The target was a branched-chain amino acid ABC transporter from Neisseriaceae.

Target sequence: MNPDYQRALQQLDELMVFFRSTGEVSCTVAEQEDIILIKLNSLKHTLKPEDTRAIHNIDRYYRRHIRHDHD

Starting nanobody, numbered sequentially along the chain: QVQLQESGGGLVQPGGSLRLSCAASGFTFSDYDMSWVRQAPGEGREWVSYITSSGGNTYYARSVKGRFTIARDNVKNTLYLLMDSLKSDDTAVYYCARHNFEDPFDPSKDHWGQGTQVTVSS

Nothing was measured in the lab; all structures and effects on binding were computed.

The first candidate carried D103S/P104D in CDR3. D103 had lain against target N57 and formed a salt bridge with R60, while P104 had touched target L43 and hydrogen-bonded to K39 through its backbone. Predicted affinity fell, and no reliable pose emerged. Losing the charge pair or proline's rigidity may have unsettled the loop.

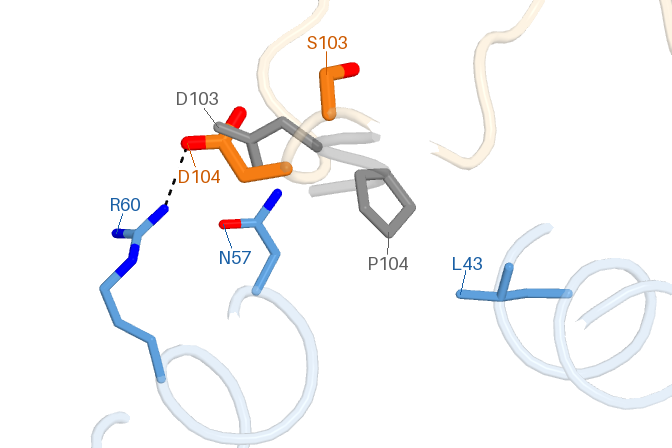
D103S/P104D near target L43, N57 and R60, with old side chains gray, new ones orange and target residues blue. Throughout, dashed lines are the polar contacts of just the one model drawn; only those that persist from model to model count as bonds in the text.

F105W/D110I replaced a phenylalanine nestled against target L40, I58 and Y61 and an aspartate paired with target K39. The modelled interaction got much weaker, leaving the binder's placement uncertain. Tryptophan may have been too bulky, and isoleucine could not form a salt bridge.

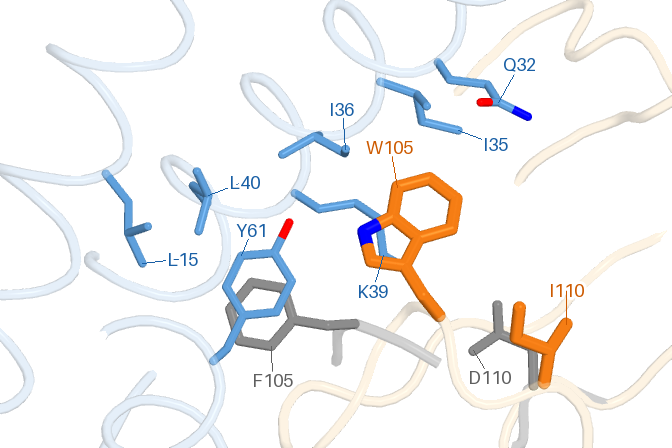
F105W/D110I laid onto the earlier pose, near target K39, L40 and Y61.

In S35H/P104N, the CDR1 serine had only grazed target I35, and the proline had met target K39 and L43. Predicted affinity dropped, with no dependable pose. As with aspartate, asparagine at 104 may have cost shape and nonpolar contact, though histidine could also have contributed.

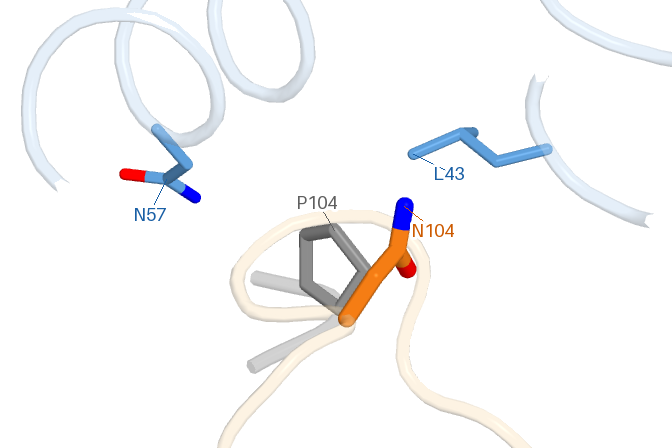
P104N beside target L43 and N57.

D103Y/F105T changed the partner of target N57 and R60 and the ring against target L40, I58 and Y61. Predicted affinity held about level, so the starting design remained the baseline. In a shifted pose, Y103 kept only N57 and T105 only Y61. New contacts from binder W47 and Y60 around target A30 may have offset the losses.

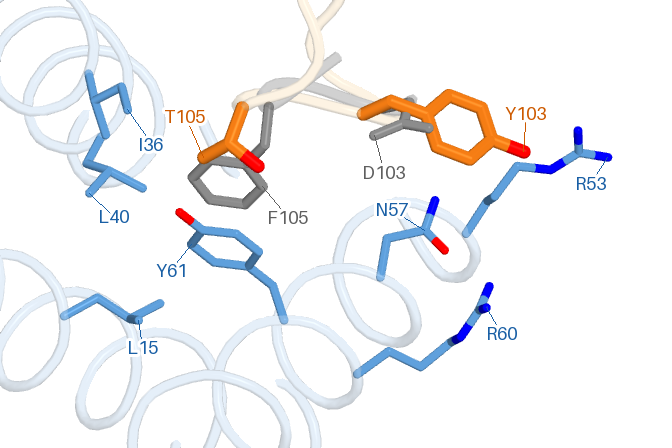
D103Y/F105T among target L40, N57, R60 and Y61.

Next came F101L/E102S in CDR3, where F101 had rested on target L43 and E102 had formed a salt bridge with target R53 and a backbone hydrogen bond to N57. The modelled interaction got stronger, and this became the baseline. L101 reached target K39, S42 and L43, while S102 kept the backbone bond and still touched R53. Binder F105 traded target I58 for F19. Smaller side chains may have seated the loop better, outweighing the lost salt bridge.

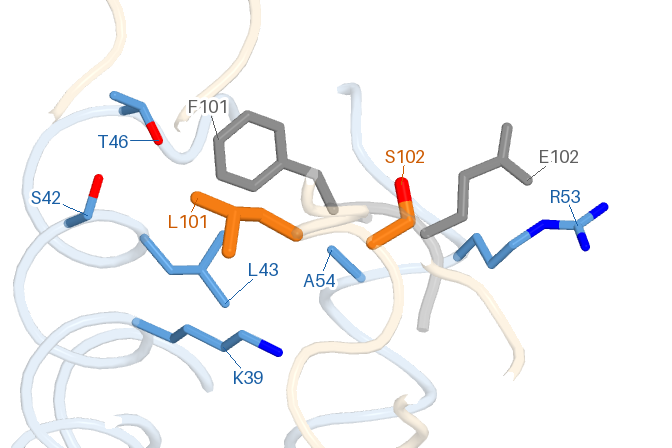
F101L/E102S with target K39, S42, L43 and R53.

D103S/D110S removed the aspartates paired with target R60 and K39, respectively. Predicted affinity fell sharply, and no trustworthy pose was found. Giving up both salt bridges for short, neutral side chains probably left little in compensation.

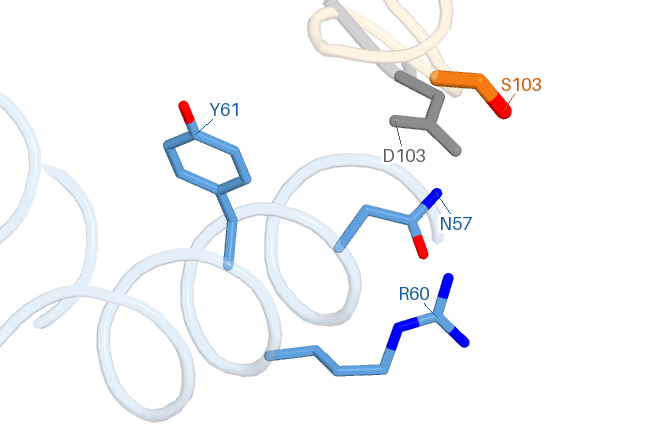
D103S near target N57, R60 and Y61.

Y59L/L101V altered a CDR2 tyrosine lying on target I38 and the leucine spanning target K39, S42 and L43. The result was a far weaker modelled interaction with unresolved geometry. Both replacements were hydrophobic, suggesting that shape or reach mattered at one or both sites.

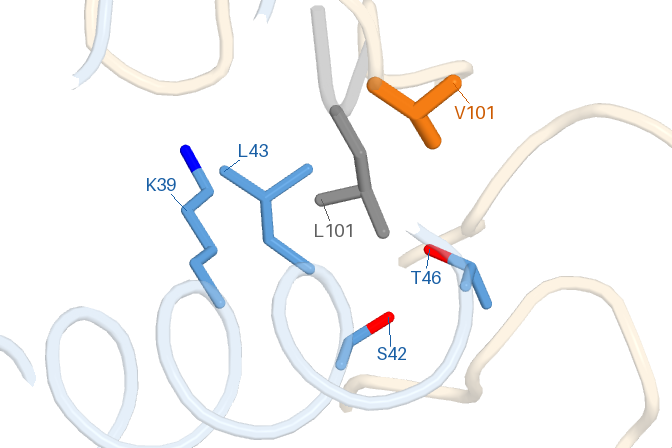
L101V beside target K39, S42 and L43.

D103I/F105Q exchanged the aspartate facing target N57 and R60 and the ring surrounded by target F19, I36, L40 and Y61. Predicted affinity dropped steeply. The binder could not be placed with confidence, but polar glutamine seemed a poor match for that hydrophobic patch.

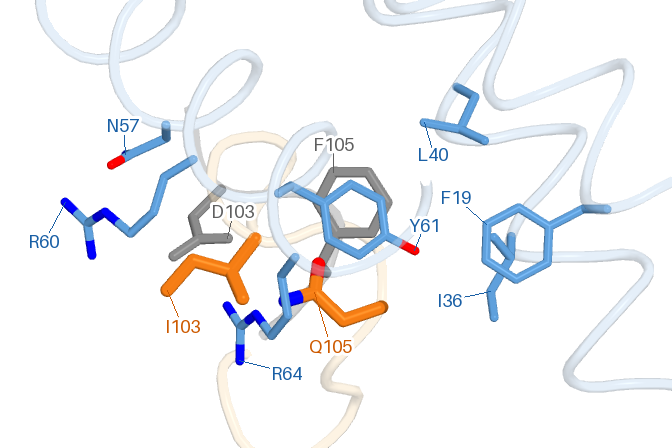
D103I/F105Q among target F19, I36, L40, R60 and Y61.

The next candidate was Y50I/P104D. Y50 in CDR2 had covered target I35, I38 and K39, and P104 had pressed against target K39 and L43. The modelled interaction weakened greatly, with no clear pose. Losing the broad aromatic face, or putting a charge beside L43, could have been responsible.

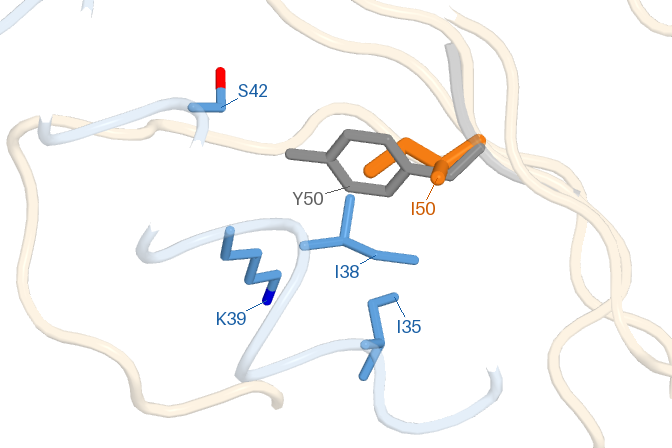
Y50I laid onto the earlier pose, near target I35, I38 and K39.

Y59I/S102N replaced the tyrosine on target I38 and the serine contacting target R53 and N57. A large fall in predicted affinity followed, and the new contacts were uncertain. This second loss with an aliphatic residue at 59 suggested that the ring mattered, though neither swap there was tested alone.

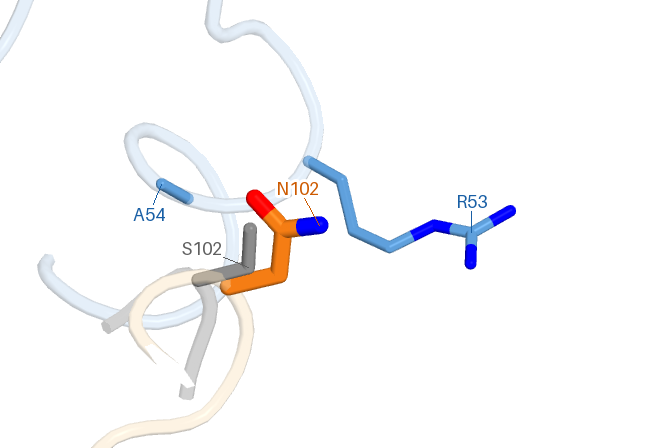
S102N beside target R53 and A54.

In D33S/D106V, the CDR1 aspartate had hydrogen-bonded to target S42, while the CDR3 aspartate had just brushed target Y61. Predicted affinity fell a long way, without a credible pose. Serine may have been too short to preserve the bond to S42.

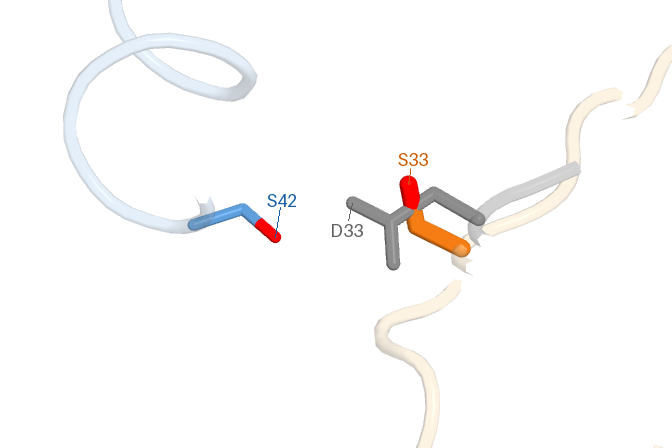
D33S next to target S42.

S54Y/N100D changed a CDR2 and a CDR3 residue, neither in consistent contact with the target. Predicted affinity rose, and both swaps joined the baseline. Y54 only skimmed target T46 and D100 made no lasting contact, but binder D103 gained packing and a hydrogen bond with target Y61. The benefit may have been indirect; the swapped residues' own contacts hardly explained it.

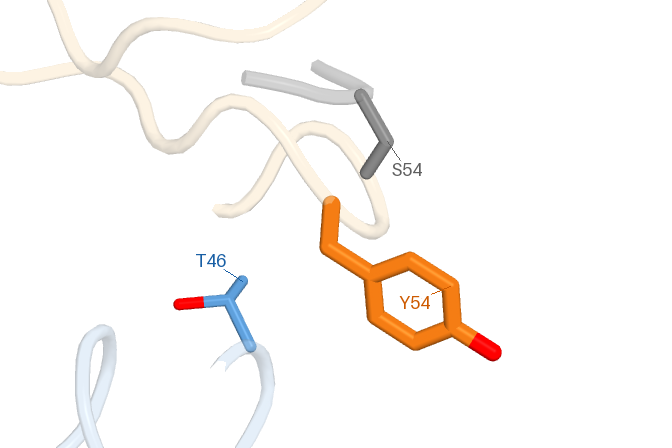
S54Y near target T46, with the old binder laid onto the new pose.

L101Y/K109F put rings in place of the leucine on target K39, S42 and L43 and a CDR3 lysine with no regular partner. The modelled interaction became much weaker. Y101 kept L43 and hydrogen-bonded to target T46 but left K39 and S42, while contacts elsewhere were both gained and lost. The site probably suited leucine better than a large ring.

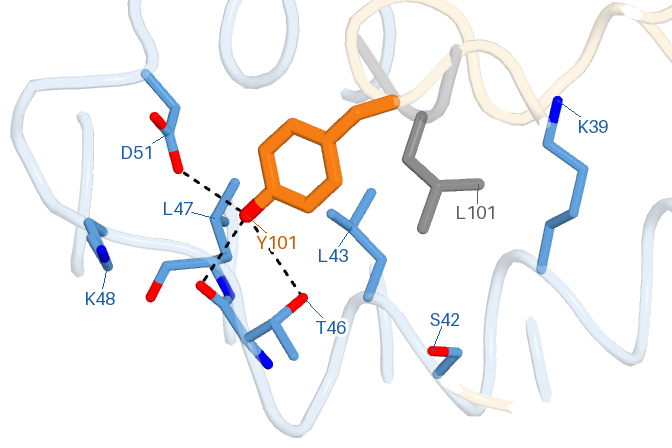
L101Y among target K39, S42, L43 and T46.

L101H/D103E changed the same leucine and the aspartate engaging target N57, R60 and Y61. Predicted affinity declined. The pose shifted, with H101 meeting target L43, T46 and D51, E103 bonding only to N57, and binder P104 losing target K39. Keeping the negative charge was apparently not enough to preserve the loop's fit.

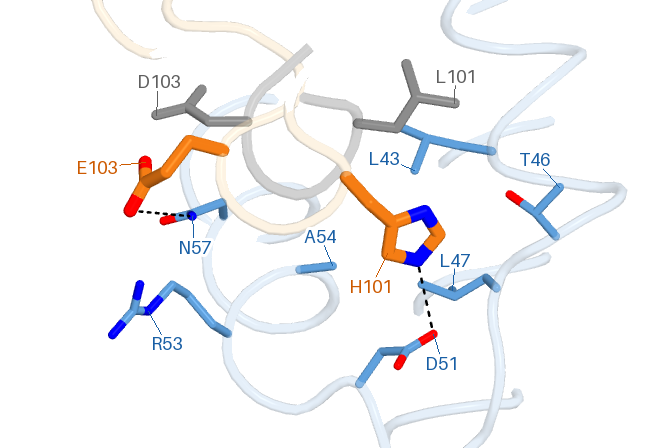
L101H/D103E with target L43, T46, D51 and N57.

L101H/D106N paired that histidine swap with a change to the aspartate at the edge of target Y61. The modelled interaction got weaker. H101 hydrogen-bonded to target T46 but retained none of leucine's packing, and binder D103 lost Y61. The polar contact probably did not repay those losses.

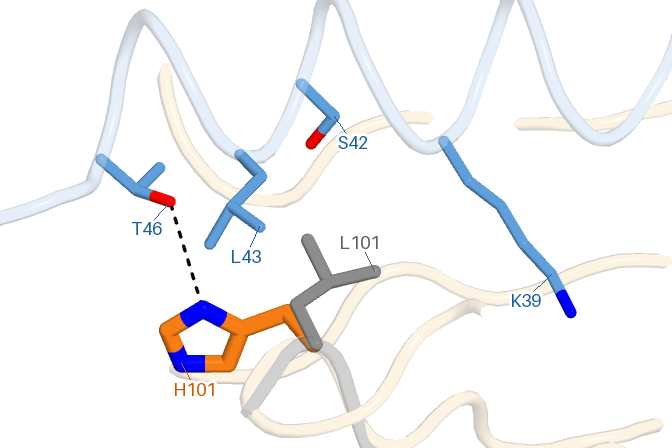
L101H near target K39, S42, L43 and T46.

D103Y/K109Y replaced the aspartate on target N57, R60 and Y61 and the unengaged lysine. Predicted affinity rose, making this the baseline. Y103 lay against target R53 and bonded to K39 through its backbone, while Y109 grazed target I35. Binder Y54, P104 and F105 gained target H45, L40 and L15, respectively, though some other contacts lapsed. Repacking may have outweighed the lost salt bridge, but neither swap could be credited alone.

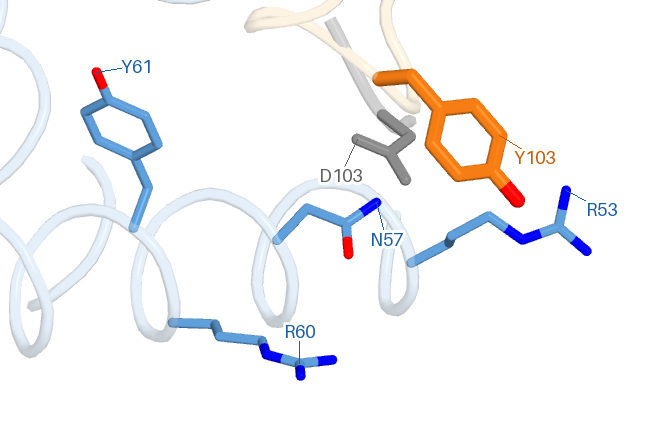
D103Y among target R53, N57, R60 and Y61.

L101Y/D106W changed the leucine on target K39 and L43 and an aspartate whose backbone now bonded to K39. The modelled interaction got far weaker, and no pose was convincing. Tyrosine may again have fitted poorly at 101, or tryptophan may have distorted the loop.

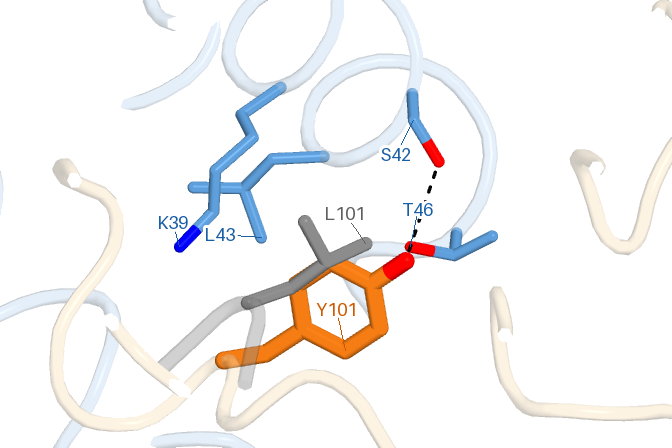
L101Y beside target K39, S42, L43 and T46.

Y50N/L101K replaced the tyrosine on target I38 and K39 and the leucine on target K39 and L43. Predicted affinity fell heavily. The binder shifted, N50 had no stable contact, and K101 only bonded to the backbone of target T46. Polar replacements had probably stripped away useful hydrophobic packing.

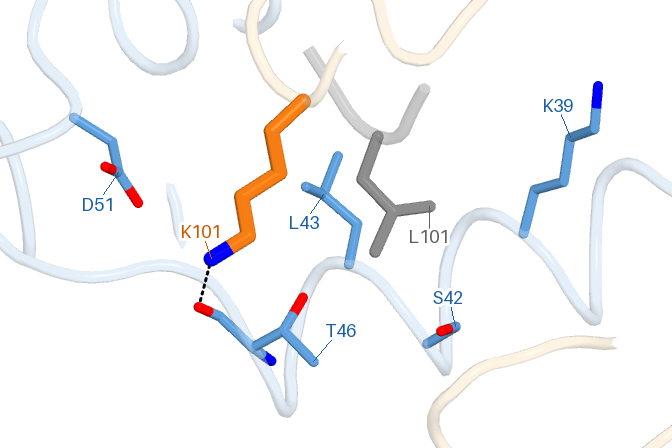
L101K near target K39, L43, T46 and D51.

The best design carried S54Y/N100D/F101L/E102S/D103Y/K109Y. Its predicted affinity was far above that of the start, and its interface was modelled with moderate confidence.

Final sequence: QVQLQESGGGLVQPGGSLRLSCAASGFTFSDYDMSWVRQAPGEGREWVSYITSYGGNTYYARSVKGRFTIARDNVKNTLYLLMDSLKSDDTAVYYCARHDLSYPFDPSYDHWGQGTQVTVSS

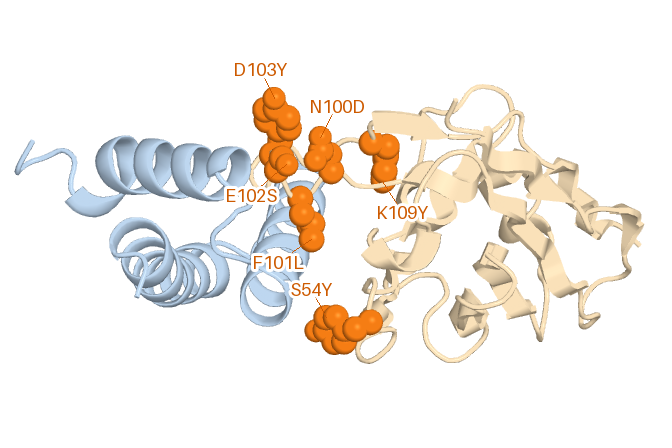
The final complex, with the target pale blue, the binder pale orange and side chains that differ from the start as orange spheres.

Overall, the predictions favored hydrophobic CDR3 packing against the target's helices: leucine at 101 on target K39 and L43, proline at 104 on L40 and L43, and phenylalanine at 105 among L15, F19, L40, I58 and Y61. Binder P107, never varied, covered target Q32, I35 and I36. A small serine at 102 and tyrosine at 103 lay against target R53, while the backbone at 100, 103 and 106 held target K39. Outside CDR3, the favored design kept tyrosines at 50 and 59 on target I38, added one at 54 by H45 and T46, and retained binder W47 on I35 and D33 bonded to S42.

The predictions disfavored aromatic, charged or shorter replacements for L101, polar replacements for P104, and loss of the rings at 50 and 59. The salt bridges to target R53 and R60 appeared dispensable when packing improved, whereas both candidates lacking binder D110 had much lower predicted affinity. Because every swap came paired with another, these preferences remained inferences.